The target was a response regulator from an unclassified Tardiphaga, and the sequence may cover just one of its domains.

Target sequence: MFANGSPEKSSVARPGHLEDNDAPRLLVIDDIKVHRMIICRIAERAGLNPVEADGCAAVISVLSVASYCGATLDLSLGERAGTEVLSELARYDFRAPIIIISGSDPRTAEEARQMGIALGLDMREPVPKPADLASLRRRFVELRATAEIGLRS

Starting minibinder: DRAEFLDILIELKPELARKHRRVIRRILRNARRKGASAEEAERAIGEVDREFRKDLRVLRLFRRRAERSQ

The two are predicted to dock like this:
């Protein structure tokens, strides 16, 4: 078992390019590969370093070794798995913004958001699929800007 | 924004195809290296092909919805 579980420093350097390890991390939680790839591409174009998790076990693994400027939680995981993810985020004292992404009933998205609020999480307005995924880039740019204010200089 | 989202969807198809080919090559290489049965390799390839077709269907759904006016 690794002491910190992830590279301590980025050893991959390409001068003049935004490095994945140097950009603020965004946790992308989605069990459907193509959906997850789409969100990761939007995050990359917004200047974030997406870290993928396809379920609760993966979330636990990546939370134990790194910190994040935000997360997206896709409700395609199902009600039980989504509830477990929110509980684990709360257990790890995750304080960064969480954006629910849903292609389903707005009531289901709001129920998940309210549960996250009850757990003490910073739940933001849900994003419906696919109608509003293009606007998600703007939210990611805002997350990056906020995370980088403390790191620039 | 919407145009960039469509560009992302268009870029994903060749990426999925490259990943698919890479997995197929790995299955064939492992089968050759280990002297594994052709039957087992064919089964693994069939499963990967089915998953690839599902991925393409999901991608087409997103493209069609994104191409229609909001």
């Amino acid at each position: 078992m690794f002491a910190n579980g992830s590279p301590e420093k980025s050893s991959v350097a390409r001068p003049g390019h935004l490095e994945d390890n140097d950009a603020p991390r965004l946790l992308v939680i989605d069990d459907i590969k193509v959906h997850r790839m789409i969100i990761c591409r939007i995050a990359e174009r917004a200047g974030l370093n997406p870290v993928e998790a396809d379920g609760c076990a993966a979330v636990i693994s990546v939370l134990s070794v790194a910190s994040y400027c935000g997360a997206t939680l896709d409700l395609s995981l199902g009600e039980r798995a989504g509830t477990e993810v929110l509980s684990e985020l709360a257990r790890y004292d995750f304080r960064a913004p969480i954006i629910i992404i849903s292609g389903s009933d707005p009531r289901t998205a709001e129920e998940a958001r309210q549960m996250g609020i009850a757990l003490g999480l910073d739940m933001r307005e849900p994003v419906p699929k696919p109608a509003d995924l293009a606007s998600l880039r703007r939210r990611f740019v805002e997350l990056r800007a906020t995370a980088e204010i403390g790191l620039r200089s | 924004d919407r145009a960039e989202f469509l560009d992302i969807l268009i870029e994903l198809k060749p990426e999925l195809a490259r990943k698919h080919r890479r997995v197929i090559r790995r299955i064939l290489r492992n089968a050759r290296r280990k002297g594994a049965s052709a039957e087992e390799a064919e089964r693994a390839i069939g499963e990967v092909d089915r998953e690839f077709r599902k991925d393409l269907r999901v991608l087409r759904l997103f493209r069609r919805r994104a191409e229609r006016s909001q």

All structures here were predicted, and every binding outcome was computed from them rather than measured.

## Round 1: Leu9Trp

Leu9, in the binder's first helix, rested against the target's Ile38. Mutating it to tryptophan gave a predicted loss against the starting design. Trp9 found no stable partner, and binder Phe5 lost target Ile42, although new contacts formed elsewhere. The indole was probably too bulky for the space beside Ile38.

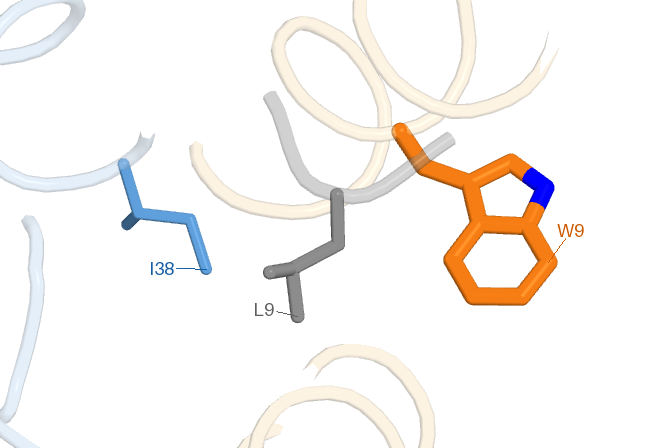
Leu9Trp beside target Ile38, with the old side chain in gray, the new one in orange and target residues in blue. These views use one predicted model apiece and draw its polar contacts as dashes; only those that persist from model to model count as bonds in the text.

## Round 2: Asp1Lys and Ile8Leu

Binder Asp1 only grazed the target's Ala134, while Ile8 lay against its Arg41, Ile42 and Arg45. With both mutations, computed binding went down. Lys1 made no lasting contact, Leu8 missed Ile42, and two salt bridges to those arginines disappeared. Either leucine's different branching or the added positive charge could have been responsible.

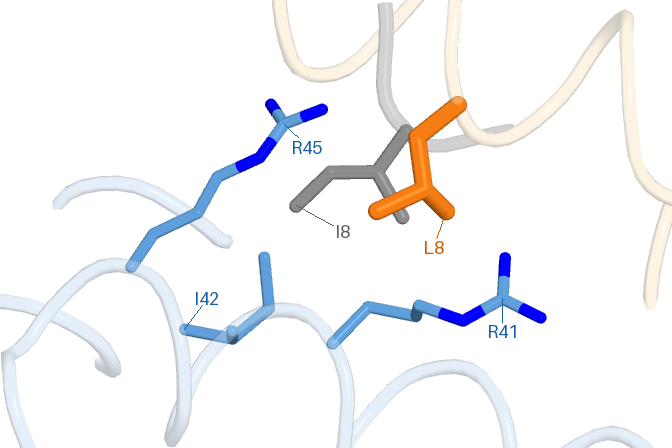
Ile8Leu with target Arg41, Ile42 and Arg45.

## Round 3: Asp55Trp

In the binder's second helix, Asp55 formed a salt bridge with target Lys33 and touched Val34. The tryptophan variant was much less likely to bind, by the model, and could not be placed reliably. A large ring probably crowded a site suited to a small polar side chain.

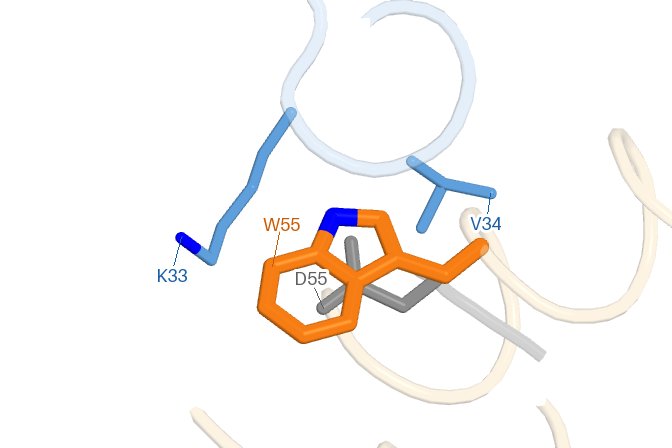
Asp55Trp with target Lys33 and Val34.

## Round 4: Glu4Lys, Ile8His and Phe62Asp

Binder Glu4 paired with target Arg45 and Arg137, Ile8 covered Ile42 and its neighbouring arginines, and Phe62 sat against His35, Ile38, Pro130 and Leu133. Replacing all three brought a large predicted loss, with no dependable binding arrangement. Lysine beside arginines and polar groups on hydrophobic surfaces were all plausible causes.

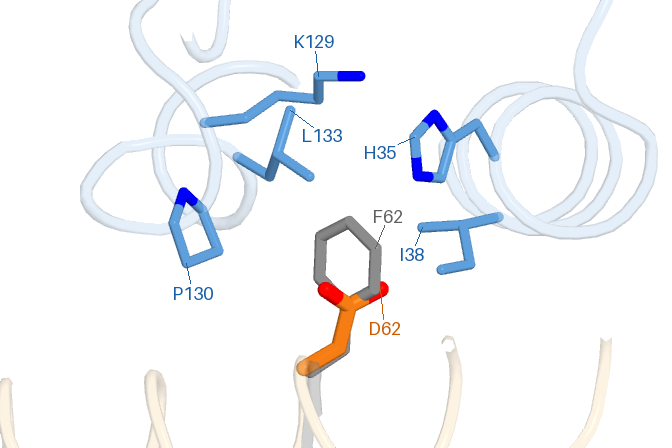
Phe62Asp, laid onto the earlier design's pose, with target His35, Ile38, Lys129, Pro130 and Leu133.

## Round 5: Phe5Met and Ile8Trp

Binder Phe5 contacted target Ile42, Leu133 and Ala134, one helical turn from Ile8 on Arg41, Ile42 and Arg45. Computed binding stayed about level, and the starting design remained the running best. The binder shifted: Met5 took over Ile8's partners and kept Leu133, while Trp8 lay on target Met37, Ile38 and Arg41. Flexible methionine may have made room for the ring, with gained and lost contacts roughly cancelling.

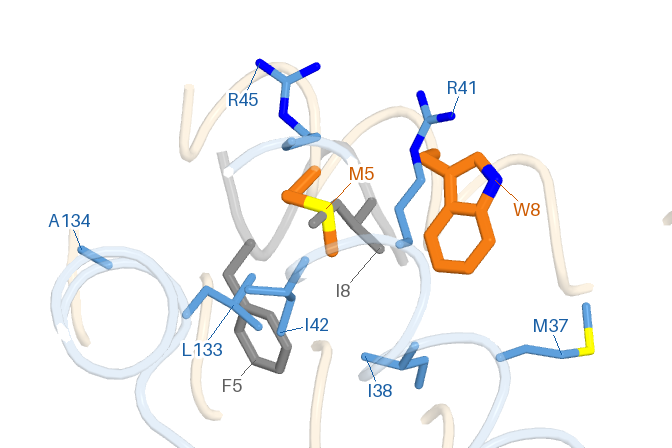
Phe5Met and Ile8Trp with target Met37, Ile38, Arg41, Ile42, Arg45, Leu133 and Ala134.

## Round 6: Glu11Asp and Leu12Ser

Binder Glu11 formed salt bridges with target Arg41 and Arg45, and Leu12 nestled against Met37, Ile38 and Arg41. Shortening both side chains produced a predicted loss and left the binder's position uncertain. Serine probably exposed the hydrophobic patch, and aspartate may have fallen short of the arginines.

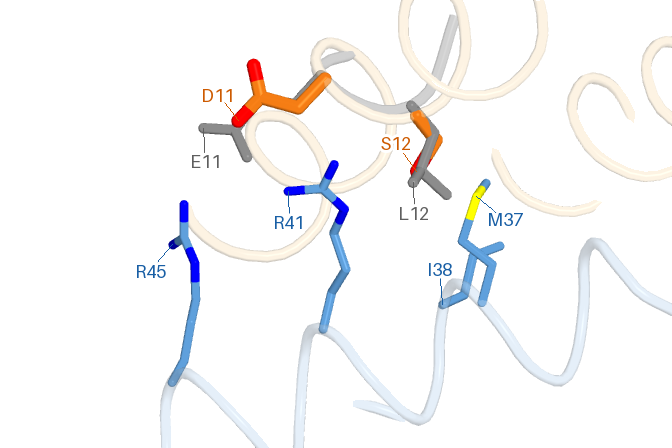
Leu12Ser and Glu11Asp with target Met37, Ile38, Arg41 and Arg45.

## Round 7: Ile8Ala

This mutation trimmed binder Ile8, which touched target Arg41, Ile42 and Arg45, to a methyl group. Computed binding fell sharply, and no convincing complex emerged. As the only change, it suggested that position 8 needed enough bulk to cover Ile42 or the arginines' hydrocarbon stems.

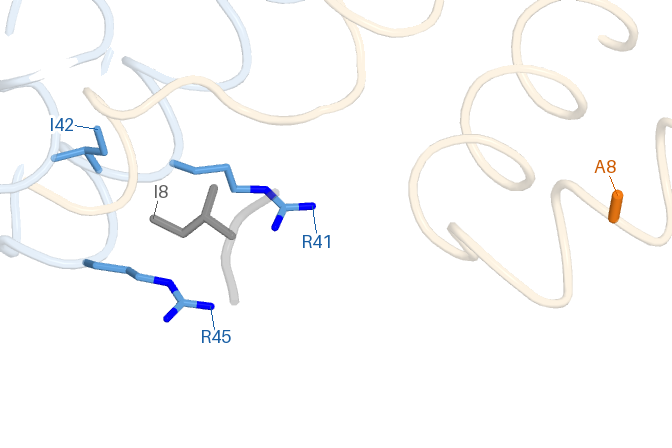
Ile8Ala, laid onto the earlier design's pose, with target Arg41, Ile42 and Arg45.

## Round 8: Asn30Lys

Asn30, in the binder's first helix, had no regular contact with the target. Lysine there gave a predicted gain, and the variant became the running best. Lys30 also stayed clear of the target, but binder Phe5 picked up target Ile38 and Phe62 picked up Lys129. The contacts did not explain how, though lysine's greater helix propensity may have contributed.

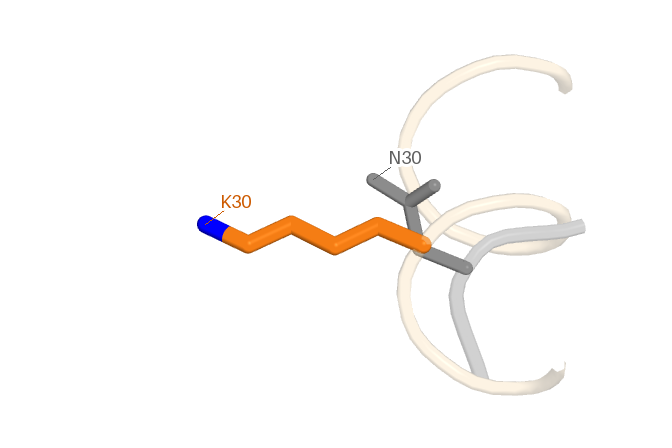
Asn30Lys, with no target residue near enough to be drawn.

## Round 9: Phe5Leu, Glu11Gln and Leu59Ile

In the running best, Phe5 touched target Ile38, Ile42, Leu133 and Ala134, Glu11 paired with Arg41 and Arg45, and Leu59 leaned on Val34. The triple mutant was less likely to bind, by the model. Leu5, Gln11 and Ile59 merely brushed target Ile38, Arg45 and Val34, respectively. A new salt bridge from binder Asp7 to target Arg45 apparently could not offset the thinner packing and Glu11's lost charge.

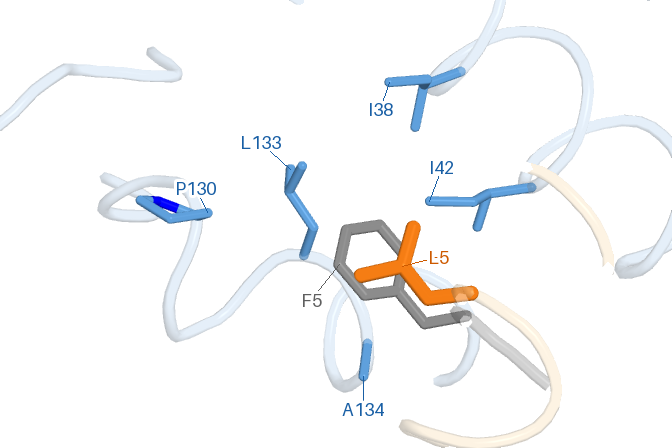
Phe5Leu with target Ile38, Ile42, Pro130, Leu133 and Ala134.

## Round 10: Lys19Glu

Binder Lys19 lay along the target's Met37. Reversing its charge lowered computed binding. Glu19 formed a salt bridge with target Lys33 but left Met37, and binder Phe5 lost target Ala134. In this design, the new ion pair seemed not to repay the lost packing.

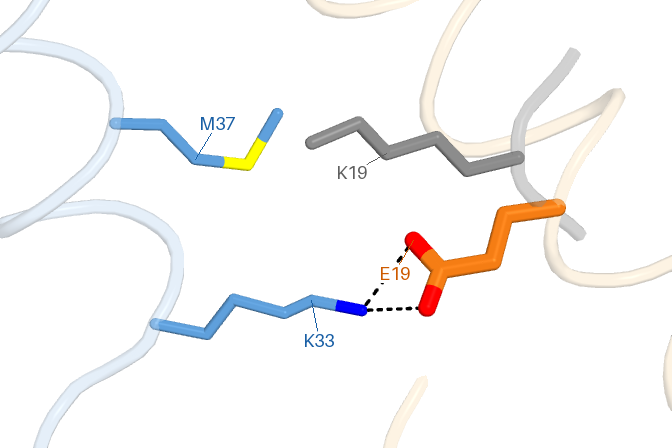
Lys19Glu with target Lys33 and Met37.

## Round 11: Phe62Trp

Binder Phe62 contacted target His35, Ile38, Lys129 and Pro130. Tryptophan made little predicted difference and was not kept. It held those partners, added target Ala131 and Leu133, and formed a hydrogen bond to His35, while binder Phe5 lost target Ile38. The site seemed to have room for the larger ring, but extra contacts did not guarantee a predicted gain.

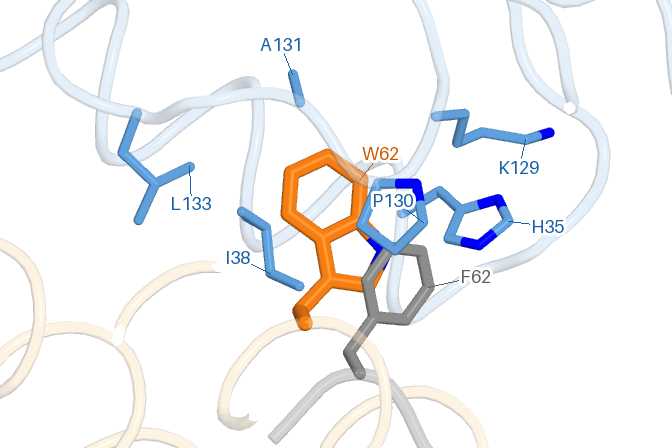
Phe62Trp with target His35, Ile38, Lys129, Pro130, Ala131 and Leu133.

## Round 12: Glu4Ala, Ile8Lys and Lys19Gly

Binder Glu4 paired with target Arg45 and Arg137, Ile8 sat on Arg41, Ile42 and Arg45, and Lys19 touched Met37. The predicted loss was large, and the model could not settle on a placement. Removing an acid while adding lysine probably suited the arginines poorly, and glycine may have loosened the binder's helix.

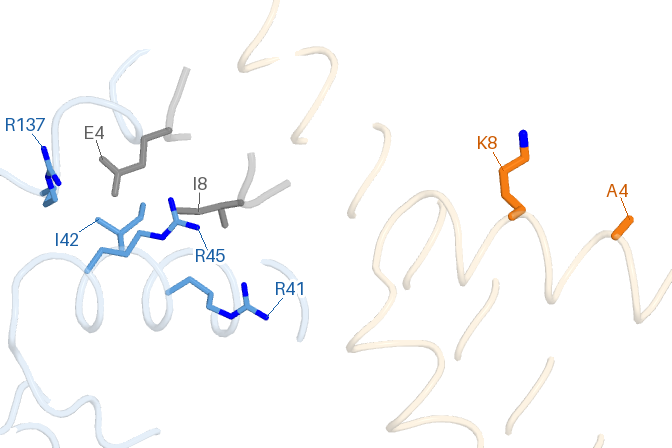
Ile8Lys and Glu4Ala, laid onto the earlier design's pose, with target Arg41, Ile42, Arg45 and Arg137.

## Round 13: Asp55Asn and Phe62Trp

Binder Asp55 paired with target Lys33 and touched Val34, while Phe62 met His35, Ile38, Lys129 and Pro130. Computed binding went up, and both mutations entered the running best. Asn55 traded the salt bridge for a hydrogen bond to the backbone of target Val34, and Trp62 repeated its round 11 contacts. Since Trp62 alone had changed little, Asn55 made the difference in its presence, perhaps by fixing the helix against the target's backbone. Asn55 was never tried alone.

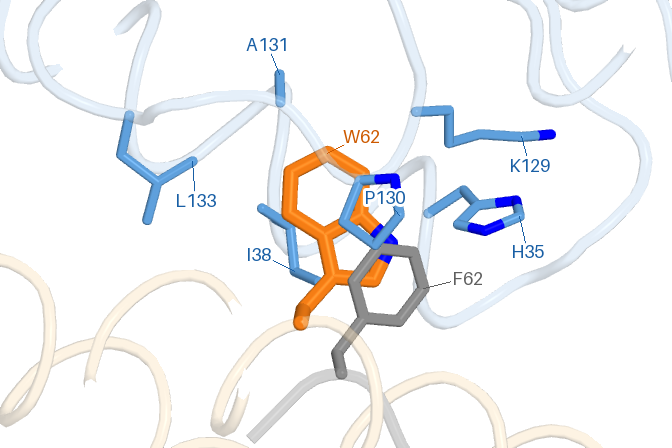
Phe62Trp with target His35, Ile38, Lys129, Pro130, Ala131 and Leu133.

## Round 14: Leu9Ser

Binder Leu9 now touched both Ile38 and Leu133 on the target. With serine, the design was far less likely to bind, by the model. Ser9 held neither partner, and binder Phe5 came away from target Ile42, Ala134 and Arg137, even as salt bridges formed elsewhere. Together with round 1, this pointed to a need for a medium-sized hydrophobic residue that also supported Phe5.

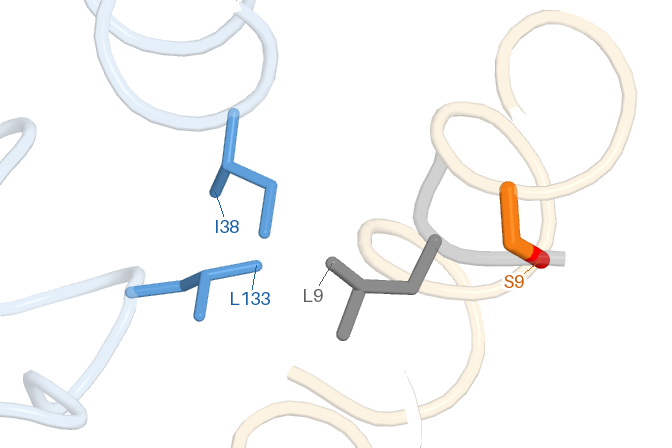
Leu9Ser with target Ile38 and Leu133.

## Round 15: Lys34Glu

The binder's Lys34, in its first helix, made no consistent contact with the target. Computed binding barely moved with glutamate, so the running best stood. Glu34 was likewise out of contact, which probably explained why its charge mattered little.

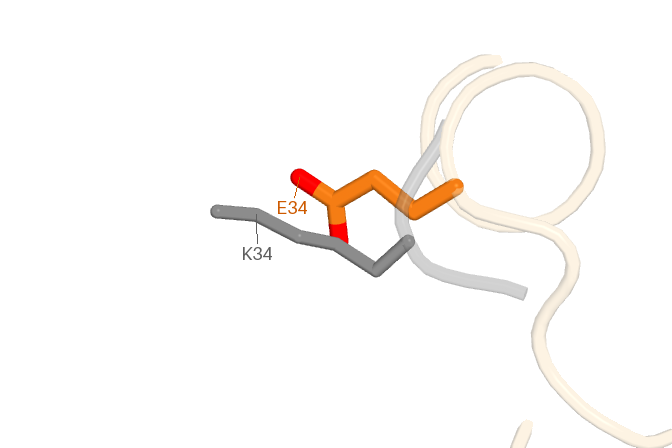
Lys34Glu, with no target residue near enough to be drawn.

## Round 16: Ile8Val, Glu15Pro and Leu16Phe

Binder Ile8 touched target Arg41 and Arg45, Glu15 paired with Arg41 and lay on Met37, and Leu16 contacted Val34 and Met37. A steep predicted loss followed, with no trustworthy pose. Proline was a likely culprit, since it removed the acid and tends to break helices, but the smaller valine and larger phenylalanine could also have contributed.

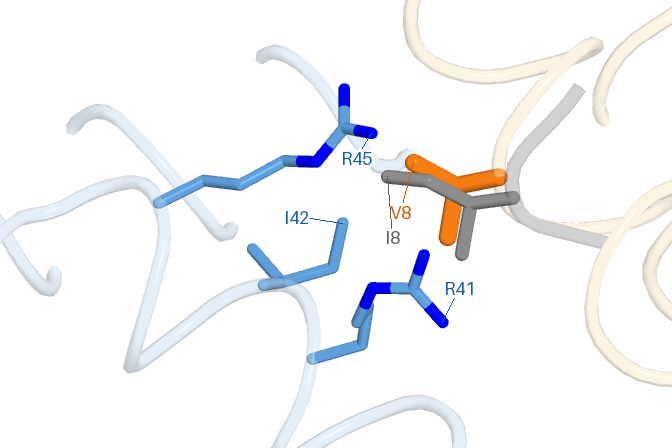
Ile8Val with target Arg41, Ile42 and Arg45.

## Round 17: Lys19Glu, Lys34Glu and Val58Leu

Binder Lys19 rested on target Met37, binder Lys34 had no steady partner, and Val58 touched target Val34 and His35. The combination gave a predicted gain and became the running best. Glu19 paired with target Lys33, Glu34 stayed out of contact, and the longer Leu58 added target Ile32 to valine's contacts.

Leu58 was a plausible source of the gain, as Lys34Glu alone had been neutral and Lys19Glu unfavorable in an earlier design, but it was not isolated. Glu19 may also have been more useful now that binder Asp55 no longer claimed target Lys33.

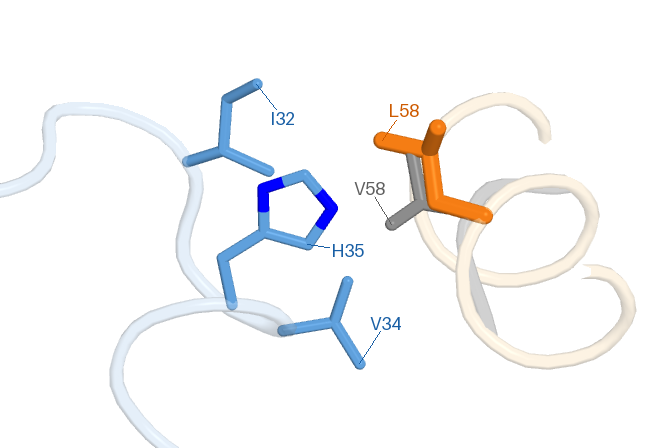
Val58Leu with target Ile32, Val34 and His35.

## Round 18: Ala36Gly

Ala36 sat in a binder loop without a stable target contact. Glycine left computed binding essentially unchanged and was not carried forward. It made no lasting contact either, and the loop apparently tolerated the added flexibility.

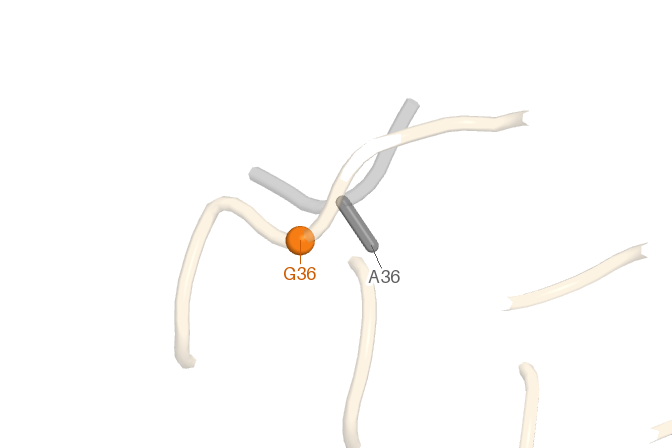
Ala36Gly, with no target residue near enough to be drawn.

## Round 19: Glu4Phe, Leu9Ser and Glu11Met

Binder Glu4 paired with target Arg45 and Arg137, Leu9 contacted Ile38 and Leu133, and Glu11 just skimmed Arg41. Computed binding dropped heavily, and the binder had no well-defined position. Leu9Ser alone had already caused a large predicted loss, so it may have sufficed, although losing two acids near arginines could have added to it.

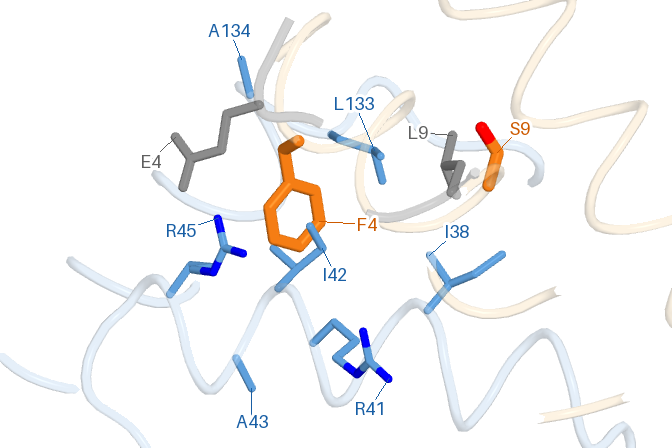
Glu4Phe and Leu9Ser, laid onto the earlier design's pose, with target Ile38, Arg41, Ile42, Ala43, Arg45, Leu133 and Ala134.

## What the predictions favored

The best design overall came from round 17 and carried Lys19Glu, Asn30Lys, Lys34Glu, Asp55Asn, Val58Leu and Phe62Trp. Its interface was confidently predicted, and it was far more likely to bind than the start, by the model.

Final sequence: DRAEFLDILIELKPELAREHRRVIRRILRKARREGASAEEAERAIGEVDREFRKNLRLLRLWRRRAERSQ

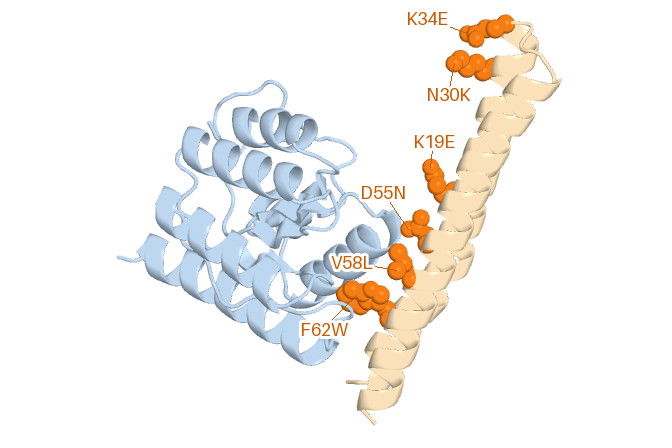
The whole final complex, with the target in pale blue, the binder in pale orange and side chains that differ from the start as orange spheres.

The predictions favored a hydrophobic face on the binder's first helix, made of Phe5, Ile8, Leu9, Leu12 and Leu16, covering target Val34, Met37, Ile38, Ile42, Leu133 and the arginine stems. Position 8 needed bulk, and position 9 did best with a medium-sized aliphatic side chain. Around this face, binder Glu4, Glu15 and Glu19 met the target's positive Arg45, Arg137, Arg41 and Lys33.

On the binder's second helix, the favored set was a small polar residue at 55 bonding to target Val34's backbone, leucine at 58 reaching target Ile32, and an aromatic ring at 62 between target His35, Ile38 and the loop around Pro130.

The predictions argued against tryptophan at binder positions 9 and 55, and against shrinking 8 or 9. On the evidence of combined mutations only, they also disfavored polar residues at 12 or 62, lysine facing the target's arginines, and proline within the first helix.